The binder covers a mostly helical surface of its target, a Rap1a immunity protein domain-containing protein from an unclassified Acinetobacter, along with a little adjoining loop. The binder is a nanobody, with three variable loops called CDR1, CDR2 and CDR3. All structures and binding effects described here are predicted by computation, not measured.

Target sequence: MKIKLLFSSSFLLAIYSTIAFASDVEDIKPILSNNIHQRTLDERCDGHASYVMKLLKNRYNGESIAEQIELADEWSDPVYRDEIKRILSGFIYTLPIEHLESEIKYQALHTYIAAYRNCITRYS

Starting nanobody: QVQLVESGGGLVQAGGSLRLSCAASGFKNFIIEVAWYRQAPGKEREWVAAISGPPGRIKYADSVKGRFTISRDNAKNTVYLQMNSLKPEDTAVYYCYVEDWDDYWGQGTQVTVSA

Predicted starting complex, target first:
Amino acid sequence: MKIKLLFSSSFLLAIYSTIAFASDVEDIKPILSNNIHQRTLDERCDGHASYVMKLLKNRYNGESIAEQIELADEWSDPVYRDEIKRILSGFIYTLPIEHLESEIKYQALHTYIAAYRNCITRYS
Amino acid sequence: QVQLVESGGGLVQAGGSLRLSCAASGFKNFIIEVAWYRQAPGKEREWVAAISGPPGRIKYADSVKGRFTISRDNAKNTVYLQMNSLKPEDTAVYYCYVEDWDDYWGQGTQVTVSA
């Protein structure tokens, strides 16, 4: 059985715990970027994680999962379209809804970091 | 402290070109989207062009497609709008917009296209 560790609620809690010791995303990126291959991967994964963050922001702005799945069809790459749909159903829409702005922004930061690290692991 | 600094506006004859720049600083988090908007006298602010998400998703308003090009230099944290084949109807104040969960706007730069 393959464990879906990177996007489960349990994985998100573990990521929150670990990331609490990092000051912000900018402190993380310089540590990971040591060569040309790593820099290209960092750029790709920054863009991916930023987009995953947009999916979360859209949820807080009242977009349903069905609406966002339909919008995912705008991506020309069918593999990426399927990845975004899995992220929507398995991650973004499984997160608890926070109500305080500080808690929402904390969830948002950790959603970015989780998506960034997953992307780095997947394509390194 | 978040700052957006716009430059490159001015007066130009129809058919001419201008390049707008927006230098962004003070962002400690990721940037979701960068965009240009414009507002002509007596009209509502309208969207012009945006860059968001991977892989560098770029979109344009129909009125500027083929004439304007948005680009981003991540190393300089700067967004550009190259405006070619300018028309008098492109006359407006152009605003830089950056989304970092919160919305940030520049002060605007005037573009005037004379007949």

Residues are numbered sequentially along each chain, not by an antibody scheme. Each trial changes the best design so far, the incumbent, and is compared with it.

## Trial 1: Asp103Tyr

The Asp103Tyr variant's predicted affinity for the target decreases. An aromatic ring replaces an acid in CDR3, but neither the starting design nor the variant has a reliable pose, so contacts cannot explain the result. Asp103 stays.

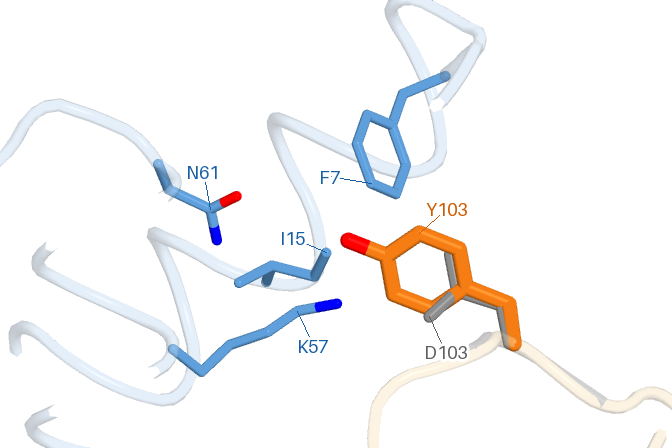
Asp103Tyr near target Lys57 and Asn61, with the old binder laid onto the new pose, the old side chain gray, the new one orange and target residues blue. Dashes in these pictures mark polar contacts in a single prediction; some don't hold up in repeat predictions, and the text doesn't count them.

## Trial 2: Asp100Thr

For the Asp100Thr variant, the computed affinity improves. The nanobody now takes a well-defined pose, with a backbone hydrogen bond between Thr100 in CDR3 and target Lys57. Since that bond does not require threonine's side chain, the benefit may lie in how the loop sits with one fewer negative charge. This variant becomes the incumbent.

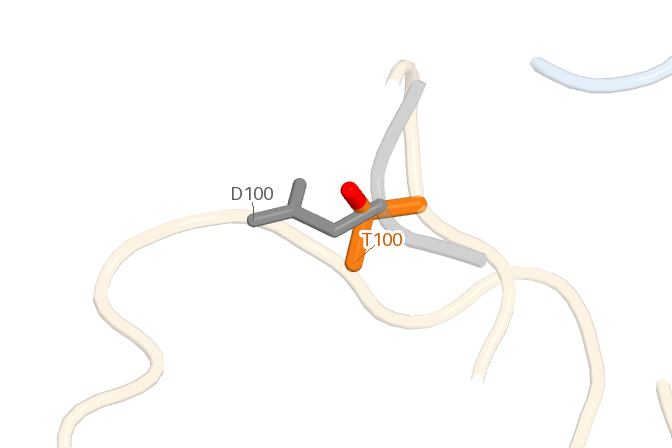
Asp100Thr, with no target residue near enough to be drawn.

## Trial 3: Arg57Lys

Arg57Lys is predicted to make the nanobody bind about as well as before. In CDR2, Arg57 forms a salt bridge with target Glu74 and rests against target Trp75. Lysine keeps only the tryptophan contact, which suggests that this salt bridge is dispensable. The incumbent keeps arginine.

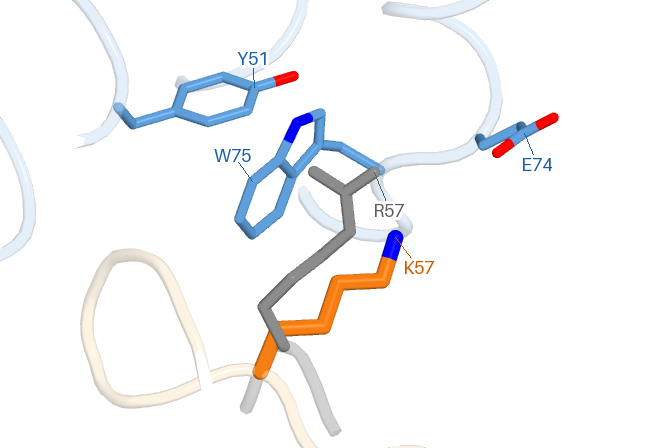
Arg57Lys beside target Tyr51, Glu74 and Trp75.

## Trial 4: Asn29Asp/Trp101Phe/Asp102Asn

The Asn29Asp/Trp101Phe/Asp102Asn variant's modelled affinity decreases sharply, and its pose becomes uncertain. In the incumbent, Asn29 in CDR1 only grazes target Val25, whereas Trp101 in CDR3 lies against target Met53, Leu56, Lys57, Tyr60, Ile104, Lys105 and Ala108. Neighboring Asp102 pairs with target Lys105, though it also sits near the like charge of target Glu101.

A smaller ring may underfill the tryptophan's site, and asparagine cannot form a salt bridge, but the three effects cannot be separated. None of the changes is kept.

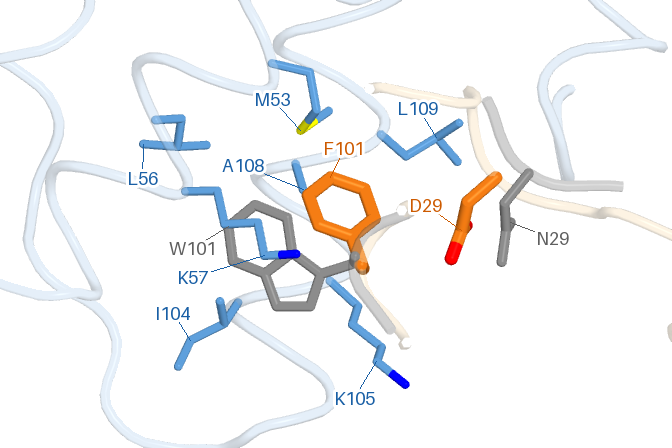
Trp101Phe and Asn29Asp laid onto the earlier pose, with target residues including Met53, Leu56, Lys57 and Lys105.

## Trial 5: Arg57Tyr

For the Arg57Tyr variant, the predicted affinity declines. Arginine's contacts with target Glu74 and Trp75 give way to an unresolved pose. Since lysine is tolerated, this site may prefer a flexible, positively charged side chain to a neutral ring. Arg57 remains.

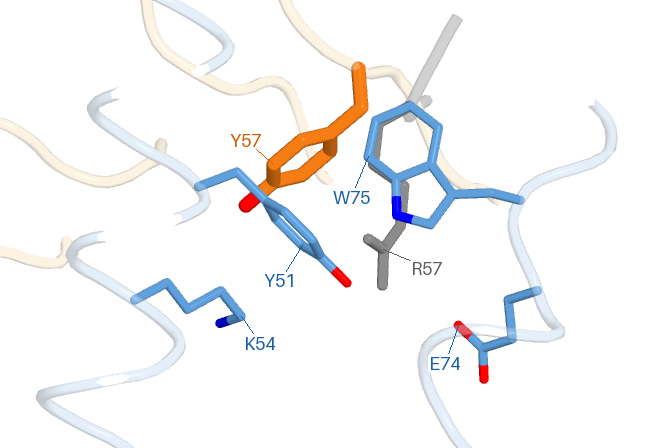
Arg57Tyr with target Tyr51, Lys54, Glu74 and Trp75.

## Trial 6: Ile32Asn

Ile32Asn is expected to make the nanobody bind much worse. Ile32 in CDR1 nestles against target Met53 and Lys54, and the variant has no dependable pose. Methionine and the carbon stem of lysine offer a nonpolar surface, probably a poor partner for an amide that needs hydrogen bonds. Isoleucine stays.

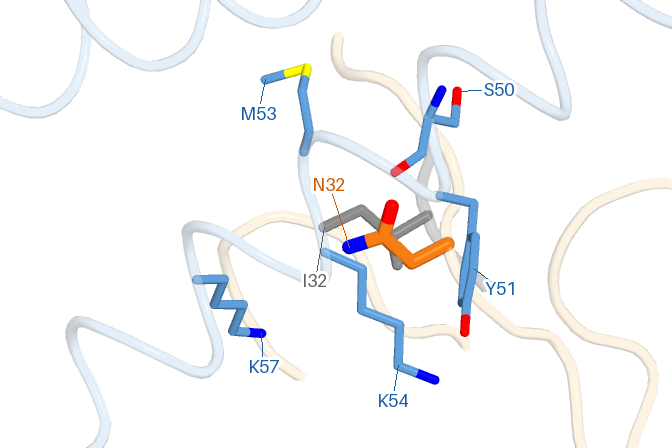
Ile32Asn among target residues including Ser50, Met53 and Lys54.

## Trial 7: Ile31Pro

The Ile31Pro variant's computed affinity decreases steeply. Ile31 in CDR1 makes a backbone hydrogen bond to target Ser50, while the variant cannot be placed with confidence. Proline lacks an amide hydrogen and restricts the backbone, either of which could disrupt this part of the loop. The change is dropped.

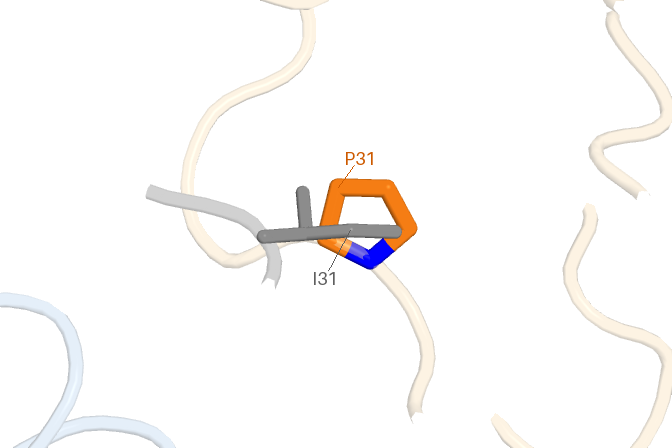
Ile31Pro laid onto the earlier pose, with no target residue within drawing range.

## Trial 8: Gly53Thr

For the Gly53Thr variant, the modelled affinity improves. Gly53 in CDR2 only skims target Gly47 and Tyr51, whereas threonine hydrogen-bonds to the backbone of Gly47. A target glycine leaves its main chain accessible, which plausibly suits a short side chain bearing a hydroxyl. Thr53 joins the incumbent.

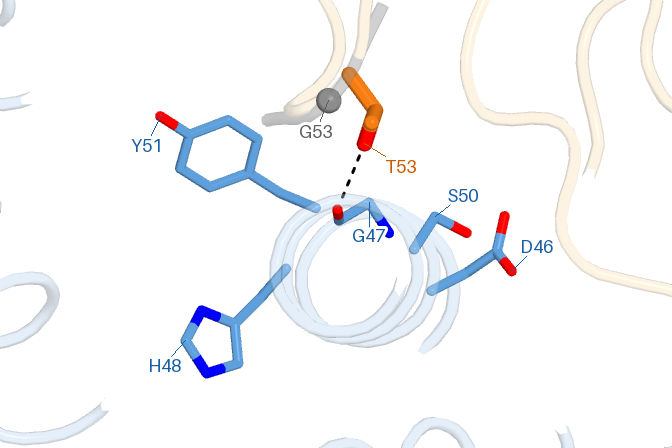
Gly53Thr beside target Gly47, Ser50 and Tyr51.

## Trial 9: Phe30Gly

Phe30Gly is predicted to make the nanobody bind far better. Phe30 in CDR1 presses against target Val25, Met53 and Tyr112. Glycine gives up that packing and makes a backbone hydrogen bond to target Asp46, while binder Pro54 loses its packing against target Gly47.

Removing the side chain may let the loop approach more closely, or adopt a shape that other residues disfavor. Hydrophobic contact alone is thus no guarantee of a good fit. Gly30 is carried forward.

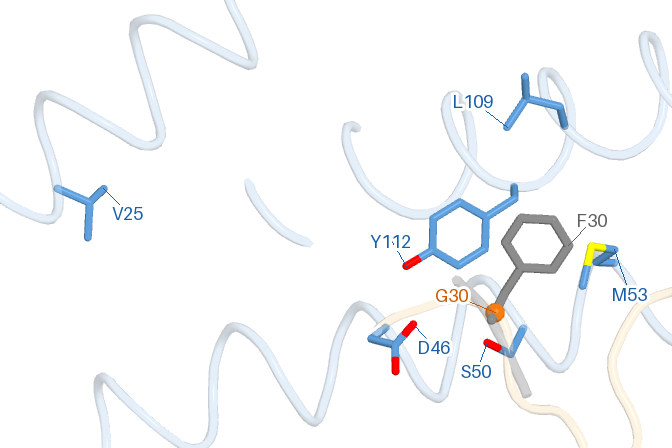
Phe30Gly with target residues including Val25, Asp46, Met53 and Tyr112.

## Trial 10: Gly30Val/Thr100Val/Asp102Gly

The Gly30Val/Thr100Val/Asp102Gly variant's expected affinity decreases greatly, and no clear pose emerges. The original residues supply backbone hydrogen bonds to target Asp46 and Lys57 and a salt bridge to target Lys105, respectively. Crowding in CDR1, or the loss of a hydroxyl or a charge in CDR3, could each contribute. The incumbent stands.

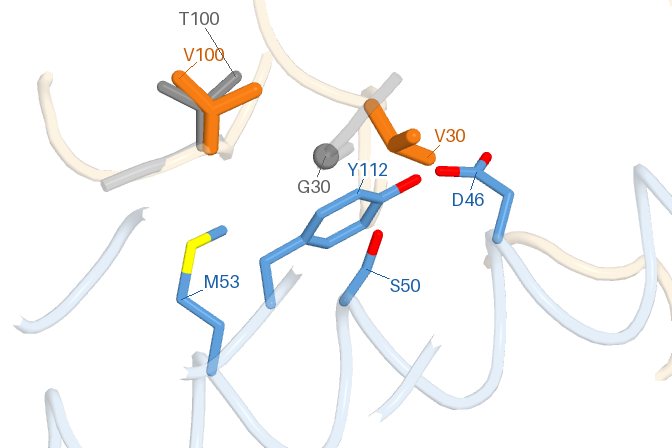
Gly30Val and Thr100Val laid onto the earlier pose, with target Asp46, Ser50, Met53 and Tyr112.

## Trial 11: Asn29Tyr

For the Asn29Tyr variant, the computed affinity declines. Asn29 only brushes target Asp46 and Tyr112. Tyrosine reaches target Met53, Ala108 and Leu109 and hydrogen-bonds to the backbone of target Lys105.

The contacts of CDR2 shift as well. Binder Pro54 gains packing on target Gly47 and His48, and binder Pro55 on target Trp75, but binder Thr53 loses its hydrogen bond to Gly47 and its packing on target Ser50 and Tyr51. Those losses may outweigh the gains. The change is not adopted here.

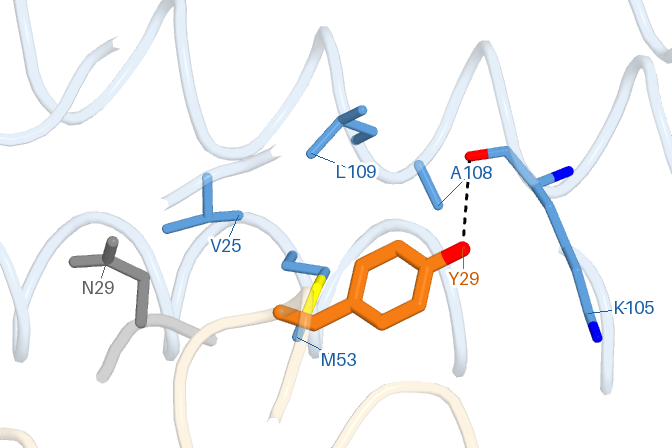
Asn29Tyr with the old binder laid onto the new pose, near target Met53, Lys105, Ala108 and Leu109.

## Trial 12: Asn29Ile/Pro55Met/Asp102His

Asn29Ile/Pro55Met/Asp102His is predicted to make the nanobody bind much worse, leaving its pose in doubt. Asn29 has only marginal contacts, as does Pro55 in CDR2, at the edge of target Glu43 and Gly47. Asp102 has the salt bridge to target Lys105, which histidine cannot reproduce. That loss is a plausible cause, though it is not tested alone. All three changes are discarded.

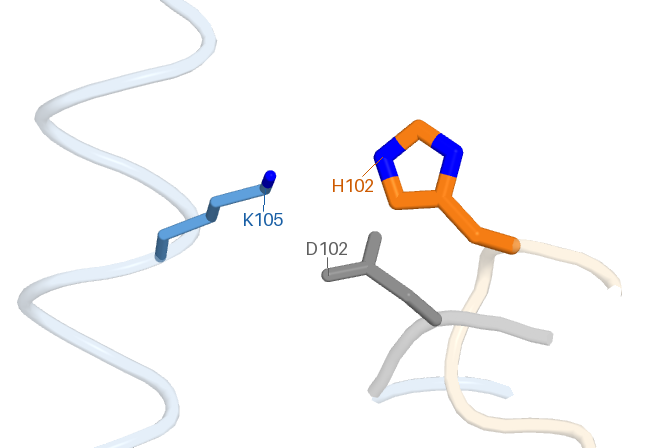
Asp102His laid onto the earlier pose beside target Lys105.

## Trial 13: Gly30Tyr/Ile32Val/Arg57Trp

The Gly30Tyr/Ile32Val/Arg57Trp variant's modelled affinity decreases sharply, with no trustworthy pose. The changes restore a ring where Gly30 bonds to target Asp46, shorten the side chain touching target Ser50, Met53 and Lys54, and remove the positive charge beside target Trp75. Earlier trials give grounds to suspect each position, so none can be singled out. The incumbent is unchanged.

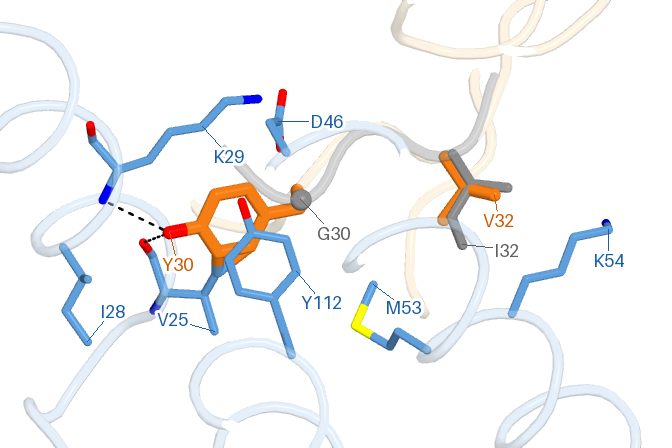
Gly30Tyr and Ile32Val with target residues including Asp46, Met53, Lys54 and Tyr112.

## Trial 14: Arg57Met

For the Arg57Met variant, the expected affinity declines. Arginine at this stage rests on target Trp75, but methionine finds no lasting contact, and binder Glu99 also loses its packing on target Lys54. Methionine is long and flexible like lysine, so the missing charge probably matters, perhaps through attraction to the tryptophan ring. Arg57 is retained.

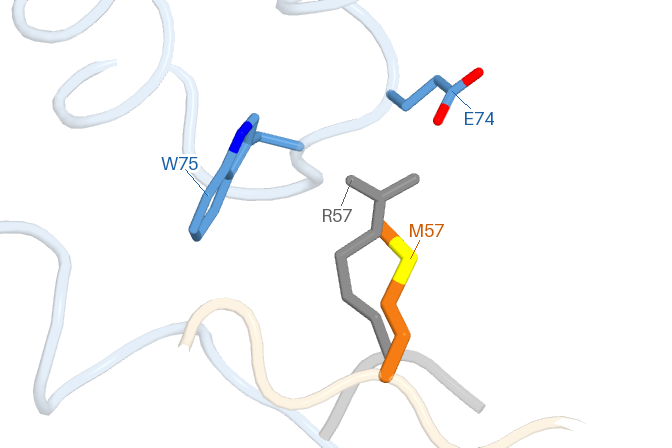
Arg57Met beside target Glu74 and Trp75.

## Trial 15: Asn29Tyr/Ser52Leu/Pro55Gly

Asn29Tyr/Ser52Leu/Pro55Gly is predicted to make the nanobody bind better. Where Asn29 grazes target Asp46 and Tyr112, tyrosine now settles against target Val25, Leu109 and Tyr112, a hydrophobic patch suited to its ring. In CDR2, position 52 has no persistent target contact before or after, and Gly55 gives up proline's faint ones.

Asn29Tyr alone lowers the predicted affinity of the same incumbent, so the CDR2 changes matter, singly or together. They may reshape that loop so that it and the tyrosine can both fit. All three changes are carried forward.

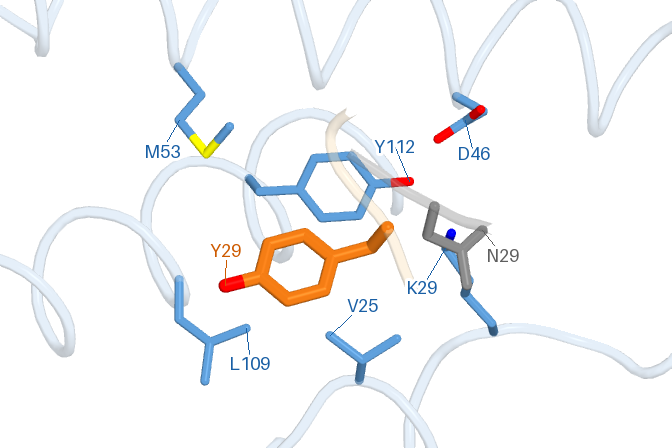
Asn29Tyr with target residues including Val25, Leu109 and Tyr112.

## Trial 16: Glu99Tyr

The Glu99Tyr variant's computed affinity decreases greatly, and its pose is no longer well defined. Glu99 in CDR3 lies against target Lys54 and forms salt bridges with both it and target Lys57. A bulky neutral ring cannot balance those charges, which likely explains the loss. Glutamate stays.

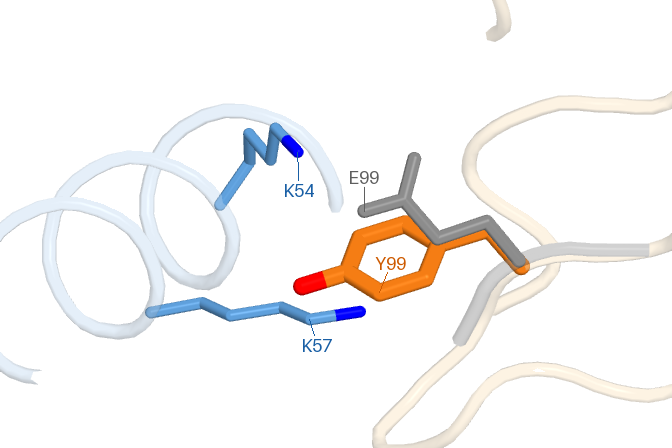
Glu99Tyr laid onto the earlier pose, with target Lys54 and Lys57.

## Trial 17: Gly30Thr

For the Gly30Thr variant, the predicted affinity declines steeply. Gly30 now only lightly touches target Asp46, Ser50, Met53 and Tyr112. Threonine hydrogen-bonds to the first two and packs against the last three, so the contacts do not explain the result. As with phenylalanine, a side chain here may compromise the loop's shape or approach. Gly30 is kept.

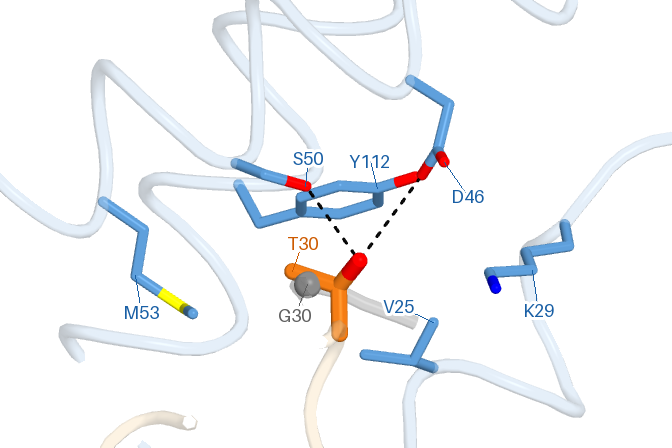
Gly30Thr with target residues including Asp46, Ser50, Met53 and Tyr112.

## The resulting design and its interface

The best design overall comes from trial 15 and carries Asn29Tyr/Phe30Gly/Ser52Leu/Gly53Thr/Pro55Gly/Asp100Thr. It has a confidently modelled interface and is predicted to bind far better than the starting nanobody.

Final nanobody: QVQLVESGGGLVQAGGSLRLSCAASGFKYGIIEVAWYRQAPGKEREWVAAILTPGGRIKYADSVKGRFTISRDNAKNTVYLQMNSLKPEDTAVYYCYVETWDDYWGQGTQVTVSA

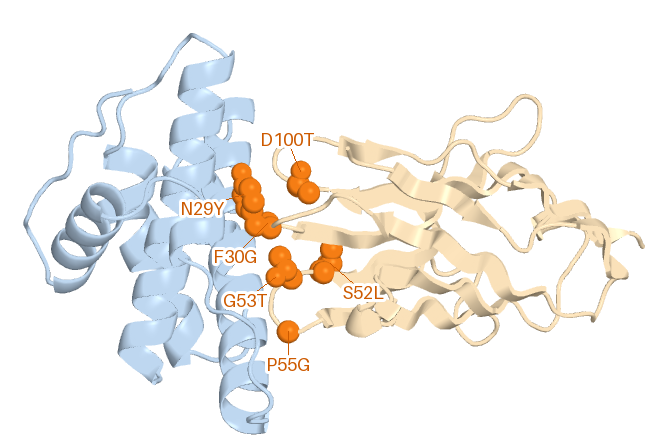
The whole final complex, with the target pale blue, the binder pale orange and side chains that differ from the start shown as orange spheres.

In CDR3, the predictions favor acids facing the target's lysines: Glu99 for Lys54 and Lys57, Asp102 for Lys105, and Asp103 for Lys57. Position 100 does better with threonine than aspartate. Binder Trp101 spreads its large ring across the site around target Met53, Leu56, Tyr60 and Ile104, although neither it nor Asp102 is tested in isolation.

In CDR1, they favor glycine at 30, a backbone free to hydrogen-bond at 31, and hydrophobic isoleucine at 32 against target Met53 and Lys54. Tyrosine at 29 is favored only in the company of Leu52 and Gly55. In CDR2, they favor a small hydroxyl-bearing residue at 53 for the backbone of target Gly47, and a positive side chain at 57 beside target Trp75. Between these, binder Pro54 rests on target Gly47, Tyr51, Trp75 and Tyr80.

The predictions argue against a side chain at binder position 30, proline at 31, a polar amide at 32, neutral replacements at 57, and tyrosine in place of the acids at 99 and 103.